Designing a minibinder for the peptidase S59 domain of rat Nup98-Nup96

How does a small protein grip a surface that is partly oily and partly charged? This site on the peptidase S59 domain of rat Nup98-Nup96 mixes nonpolar strand residues with lysines, arginines and several acids. A binder must cover the former without stripping the latter of water and leaving them unpaired.

Target sequence: KVGYYTIPSMDDLAKITNEKGECIVSDFTIGRKGYGSIYFEGDVNLTNLNLDDIVHIRRKEVIVYVDDNQKPPVGEGLNRKAEVTLDGVWPTDKTSRCLIKSPDRLADINYEGRLEAVSRKQGAQFKEYRPETGSWVFKVSHF

Starting binder, 94 residues: QRIVRTPEEEAVVAKYKEEERSLRRAIDAIKEARAADGNKQPFPIISDDEDDADAMSFEELLEDKKEFLDIRKRIYKAYPEFFTPKNVAILENN

Predicted complex (target, then binder):
């Protein structure tokens, strides 16, 4: 898909993949330029995974495994511990139709506190908000 | 900084915003059904900010629309019972 990338790259993943199609990778990242990324610490079995079907990154939104009935058991595939970074996350001033990017204004409305509460409500562990890039970082135990 | 659009572009944005709200309602219904079955994992993980479309350039919105349509198609395939017959016909024709 356009704008998506992996670390290691798709070319490097092809080199790691054996003739049976088995692909096990350490510290895998999949991301979308300008929108965010998902980091998976440790060994990840990517064998037979269709990353385009599984991972969807939009502004302020991430989905890993759309169909809950097709999601593997916890610990398998990409249904595992991960760190998500979503970039360009700033609130909108509805009156001016502008993003609120000023650190002082973000602090005045406690936007970081709002993101922490949203993370917690959805079962994620809030880690960081970087107002300069609008980066909302949180960890999940699984998807 | 300020987003300025033609009337034609505003019409496209308005339609997109309505389609987003419709999908959000379906996702919320799916989440409630999953919670009732003891499934606690969020789907999707999102901010609770409303209506970012107002702050997107038209070009950015068109790019986001591509991913939105793909996601909507996949959610419909996975959970067709949460969509009206009218919405199903629209998805199948796009």
């Amino acid at each position: 898909k356009v704008g998506y990338y992996t670390i290691p790259s798709m070319d490097d993943l092809a080199k790691i993949t054996n003739e049976k199609g088995e692909c096990i990778v350490s510290d895998f990242t999949i991301g979308r330029k300008g929108y965010g990324s998902i980091y998976f610490e440790g060994d990840v079995n990517l064998t037979n995974l269709n990353l385009d079907d599984i991972v969807h990154i939009r502004r302020k939104e991430v989905i890993v495994y759309v169909d809950d009935n097709q999601k593997p058991p916890v610990g398998e595939g990409l249904n595992r511990k991960a760190e998500v970074t979503l970039d360009g996350v700033w609130p909108t001033d509805k009156t001016s139709r502008c993003l609120i990017k000023s650190p002082d204004r973000l602090a005045d409305i406690n936007y970081e506190g709002r993101l922490e509460a949203v993370s917690r409500k959805q079962g994620a562990q809030f880690k960081e908000y970087r107002p300069e890039t609008g980066s909302w970082v949180f960890k999940v135990s699984h998807f | 900084q300020r987003i300025v659009r033609t009337p034609e572009e505003e019409a496209v944005v308005a339609k997109y915003k309505e389609e987003e709200r419709s999908l959000r309602r379906a996702i919320d219904a799916i989440k409630e059904a999953r919670a009732a079955d003891g499934n606690k994992q969020p789907f999707p993980i999102i901010s609770d900010d409303e209506d970012d479309a107002d702050a997107m350039s038209f070009e950015e919105l068109l790019e986001d629309k591509k991913e939105f349509l793909d996601i909507r198609k996949r959610i419909y395939k996975a959970y067709p019972e949460f969509f009206t017959p009218k919405n199903v016909a629209i998805l199948e024709n796009n």

The binder meets the target mainly through two helices and the long loop between them. All structures and binding changes here are computer predictions, not laboratory measurements. Each step alters the parent sequence, meaning the best design so far.

Step 1. Problem: Classify the D49W+D52W variant as affinity-enhancing, affinity-reducing or neutral. Solution: Predicted to be about neutral, so the parent sequence stays. Both loop aspartates pair with target K60, and they hydrogen-bond to target Y111 and T92 respectively. The tryptophans give this up: W49 grazes target R58, while W52 rests against target R59. The new packing may offset the lost polar bonds.

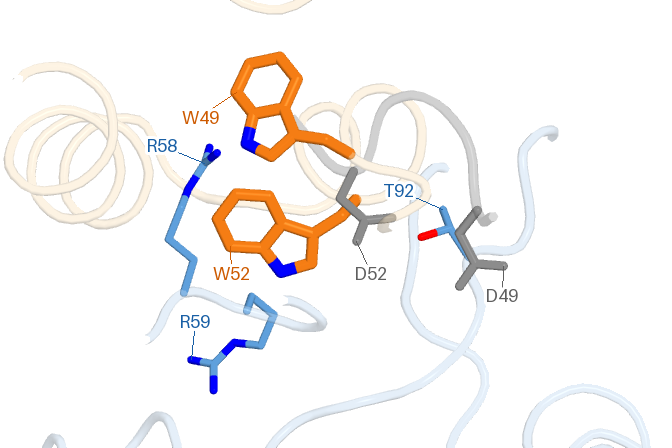
D49W+D52W, with the old binder laid onto the new pose, old side chains gray, new ones orange, and target R58, R59 and T92 blue. In every panel, a dashed line is a polar contact in that particular model; some don't hold up in repeat predictions, and the text doesn't count them.

Step 2. Problem: State whether S47G+D64E is favourable or unfavourable for binding. Solution: Neither; it looks neutral in the prediction and is not kept. Loop residue 47 trades its contacts with target K60 and W136 for a backbone hydrogen bond to target Q122. In helix 2, the longer E64 retains the salt bridge to target R58 and also reaches target R32, Y35 and R59. Gains and losses plausibly cancel.

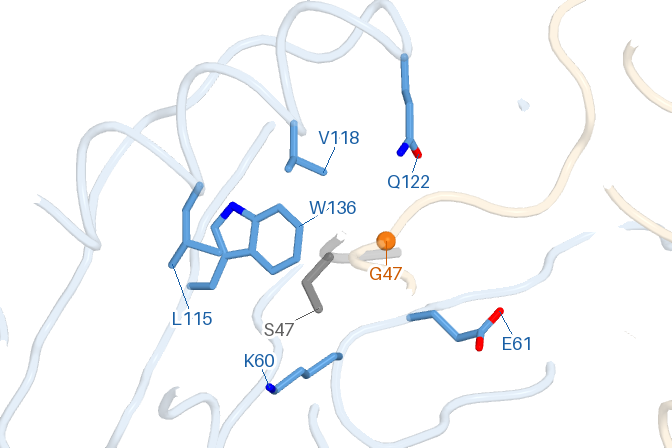
S47G with target K60, Q122 and W136.

Step 3. Problem: Suppose I45L+E63Y were present. Would this be a poorer binder? Solution: Yes, a far poorer one by prediction, and the pair is dropped. In the parent sequence, loop residue I45 bonds backbone to backbone with target V62 and touches target F138, while E63 lies in helix 2. The variant cannot be placed reliably on the target, so contacts cannot tell us which substitution is responsible.

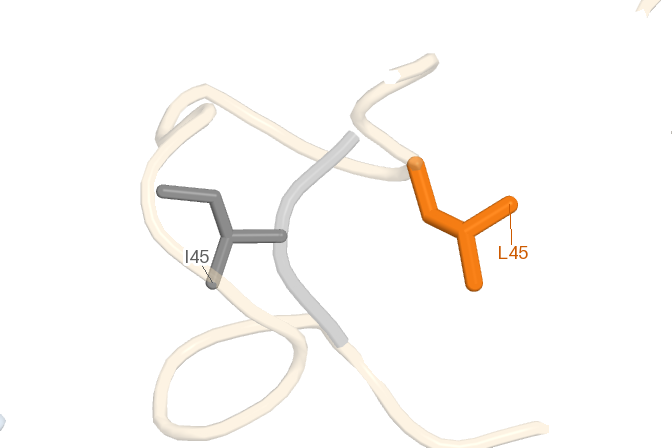
I45L, with the old binder laid onto the new pose and no target residue near enough to draw.

Step 4. Problem: Is F43L+P44I affinity-enhancing, affinity-reducing or neutral? Solution: Slightly affinity-enhancing, as modelled, and both substitutions enter the parent sequence. In the loop, L43 keeps the phenylalanine's contact with target V66 but not I63. Binder I44 lies against target E61 and I63, as proline did. The contacts do not explain this small gain.

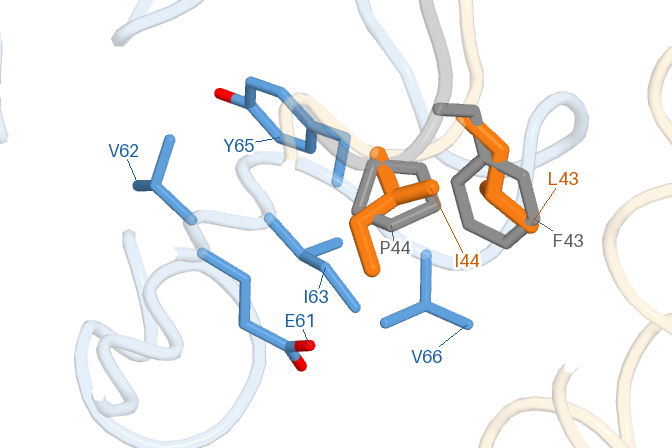
F43L+P44I with target E61, I63 and V66.

Step 5. Problem: Is D48E favourable or unfavourable for binding? Solution: Slightly favourable in the prediction, and it is carried forward. Loop residue D48 pairs with target R114 and touches target V118, whereas E48 pairs with target K121. One extra methylene preserves the charge and perhaps lets it reach a better-placed partner on this target helix.

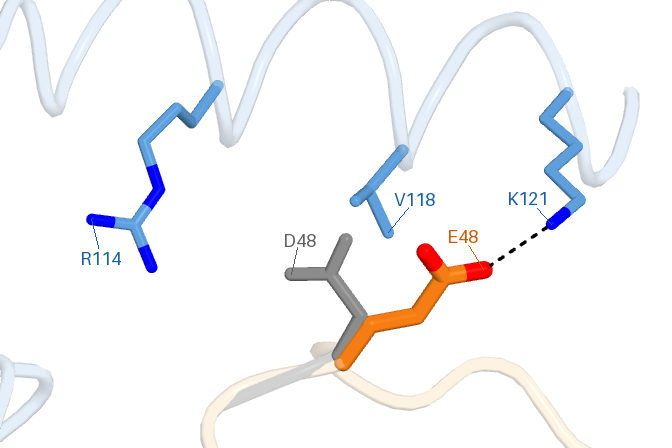
D48E with target R114, V118 and K121.

Step 6. Problem: Suppose P42F were present. Would binding weaken? Solution: Yes, the predicted loss is large, so proline stays. Loop residue P42 sits against target Q122, but phenylalanine lies against target D68 instead. Binder R34 loses its salt bridge to that aspartate, and binder L43 leaves target V66. The ring may crowd a charged pair, or the loop may need proline's rigidity.

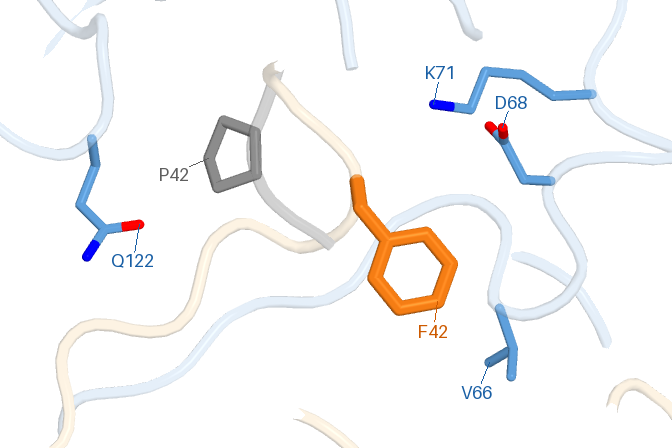
P42F with target V66, D68, K71 and Q122.

Step 7. Problem: Classify R5Q as affinity-enhancing, affinity-reducing or neutral. Solution: Computed to be strongly affinity-reducing, and set aside. Near the binder's amino terminus, R5 lies close to the like charge of target R97; glutamine finds no lasting partner. However, binder E10 also loses its salt bridge to R97, and like charges approach each other elsewhere. Relieving one apparent repulsion seems to unsettle a wider network.

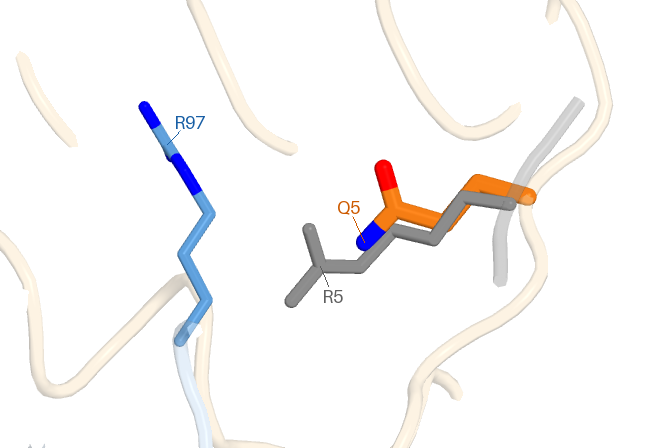
R5Q with target R97.

Step 8. Problem: State whether Q1V is favourable or unfavourable for binding. Solution: Highly unfavourable by prediction, so the parent sequence stands. Either terminal side chain only brushes the target around C98. Farther away, binder N39 and Q41 lose hydrogen bonds to target D68 and H142, while other bonds form. The local contacts do not account for so large an effect.

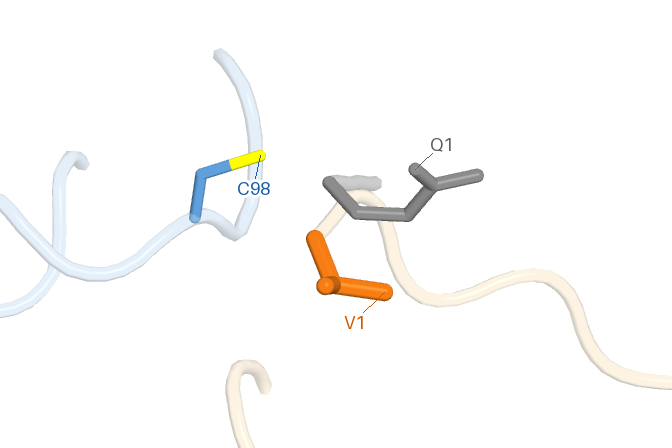
Q1V with target C98.

Step 9. Problem: Would K40P+I71L make this a poorer binder? Solution: Yes, a poorer one is expected, and neither substitution is kept. Loop position 40 has no stable target contact before or after. In helix 2, L71 retains target H56 and I63 but loses R58. Binder N39 and Q41 also lose hydrogen bonds to the target, so proline may distort its neighbours, though the two effects cannot be separated.

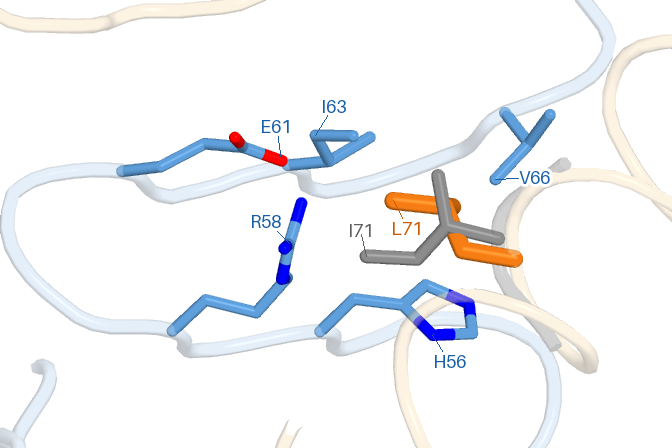
I71L with target H56, R58 and I63.

Step 10. Problem: Does Q41G+I45Y enhance affinity, reduce it or leave it alone? Solution: It greatly enhances predicted affinity, and both substitutions join the parent sequence. Y45 keeps the backbone bond to target V62 and the contact with F138, and now also nestles against target V62, Q122, A124, V140 and F143. G41 largely releases target H142 and F143. The tyrosine probably fills a mostly nonpolar hollow, with glycine perhaps making room, but neither is tested alone.

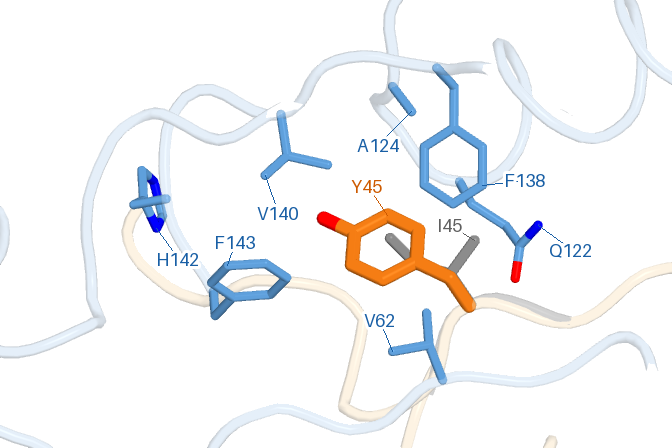
I45Y with target V62, Q122, A124, F138, V140 and F143.

Step 11. Problem: Is I44P+F68S favourable or unfavourable for binding? Solution: Very unfavourable, as computed, and discarded. The binder shifts, and residue 44 moves from target E61 and I63 to V62, W136 and F138. Position 68 in helix 2 only skims target R58 either way. Since the starting design tolerates P44, the cause may be proline's new neighbours or the loss of F68's bulk within the binder.

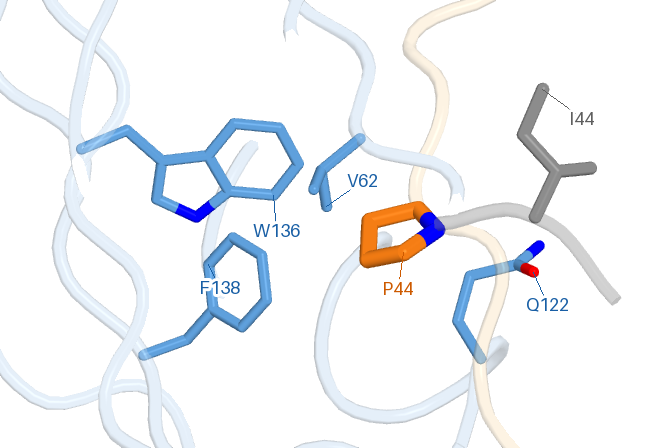
I44P with target V62, W136 and F138, the old binder laid onto the new pose.

Step 12. Problem: Suppose K65Y+R72L were present. Would the binder hold less well? Solution: Yes, modelled binding is weaker, so the parent sequence is unchanged. In helix 2, neither residue at position 65 engages the target steadily. Binder R72 pairs with target E61 despite the nearby target R58, and leucine loses contact altogether. That bridge may matter, as may the one lost between binder E10 and target R97.

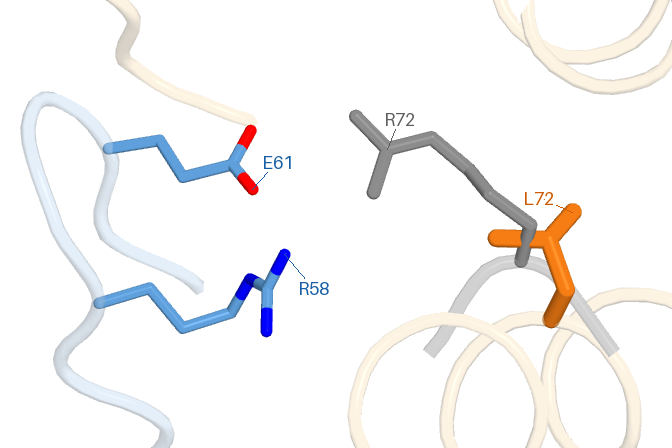
R72L with target R58 and E61.

Step 13. Problem: Classify I3V+L43F as affinity-enhancing, affinity-reducing or neutral. Solution: Affinity-reducing by prediction, and not adopted. Near the amino terminus, V3 loses the backbone hydrogen bond that I3 makes to target R97. F43 leaves target V66 for V140 and F143 and gains a backbone bond to target V64, while binder R34 and K40 lose their salt bridges to target D68. The ring's new seat may cost more than it returns, though V3 could also contribute.

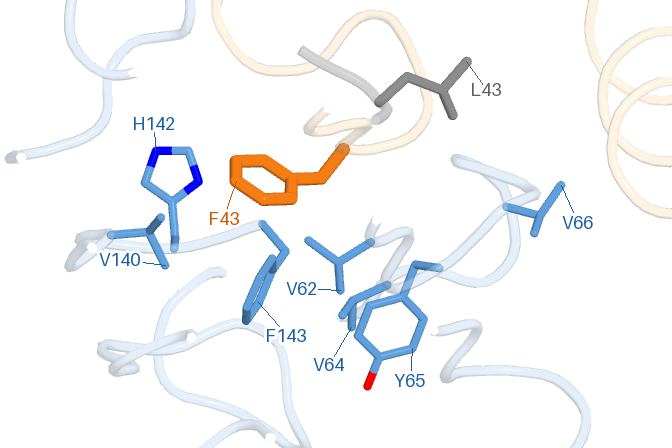
L43F with target V64, V66, V140 and F143.

Step 14. Problem: State whether R74F+I75W is favourable or unfavourable for binding. Solution: Predicted to be strongly unfavourable, so both are dropped. In helix 2, F74 keeps target H56 and adds D53 and V66, while W75 presses on target I63 and V66, which isoleucine scarcely reaches. Yet the binder shifts, breaking its E10 bridge to target R97 and its K31 bond to target Q122. The added bulk may lever it out of position.

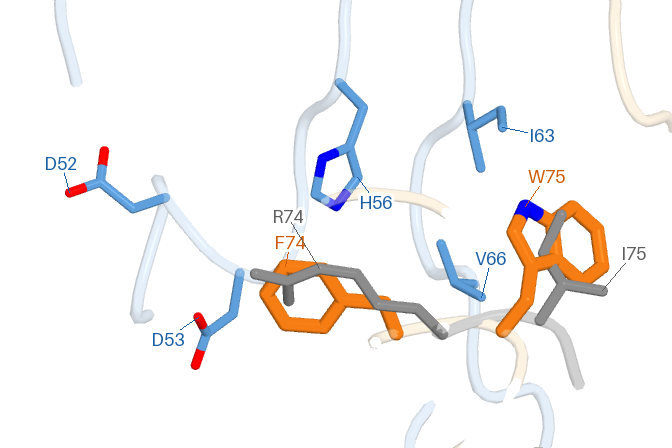
R74F+I75W with target D53, H56, I63 and V66.

Step 15. Problem: With I3D+E48A, would this be a poorer binder? Solution: Yes, a poorer one as modelled, and the parent sequence is retained. D3 loses the backbone bond to target R97 and forms no lasting salt bridge in return. Loop residue A48 cannot pair with target K121 and hardly reaches target V118. Either loss could explain the decline.

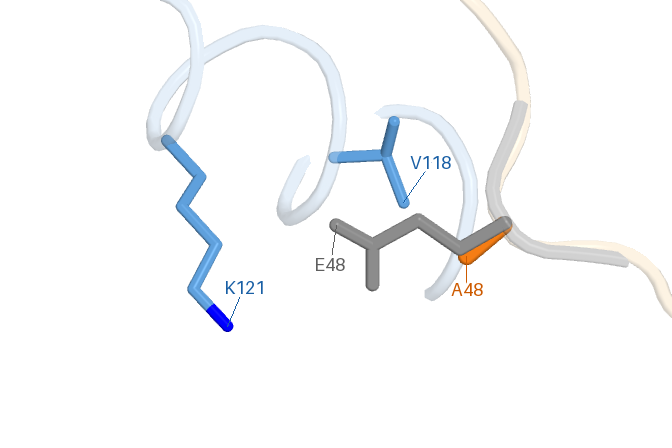
E48A with target V118 and K121.

The best design is the one from step 10. It carries Q41G+F43L+P44I+I45Y+D48E, all in the long loop, and is predicted to bind far better than the start.

Final sequence: QRIVRTPEEEAVVAKYKEEERSLRRAIDAIKEARAADGNKGPLIYISEDEDDADAMSFEELLEDKKEFLDIRKRIYKAYPEFFTPKNVAILENN

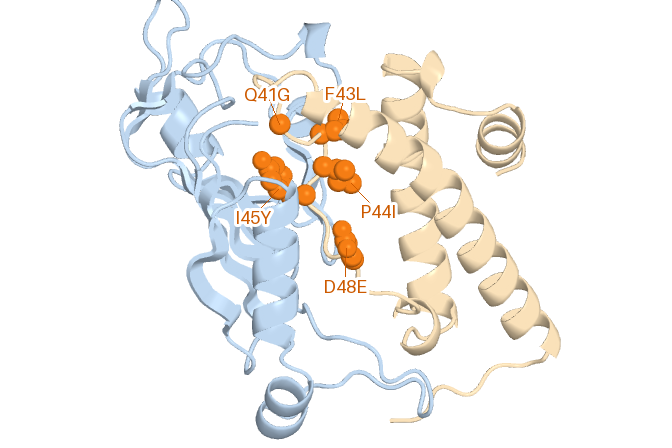
The whole final complex, with the target pale blue, the binder pale orange and side chains that differ from the start as orange spheres.

What, then, does this target want? The predictions favour a loop held by backbone bonds from binder positions 45 and 47 to target V62 and K60. They favour tyrosine at 45, introduced together with glycine at 41, against target F138, V140 and F143. Beside it they prefer proline to phenylalanine at 42 and, slightly, the aliphatic pair L43 and I44 over target V66 and I63.

Around this core, the favoured design matches charges: binder E48 with target K121, binder E10 with target R97, binder R72 with target E61, and binder R34 and K40 with target D68. Binder D49 and D52 pair with target K60, although replacing both looks neutral in the starting design.

The predictions discourage aromatic bulk at binder 74 and 75 together, and paired substitutions that strip the charge from 48 or 72. They also advise against treating the amino terminus as free to change: Q1V and R5Q each sharply weaken modelled binding, although one position hardly meets the target and the other faces a like charge.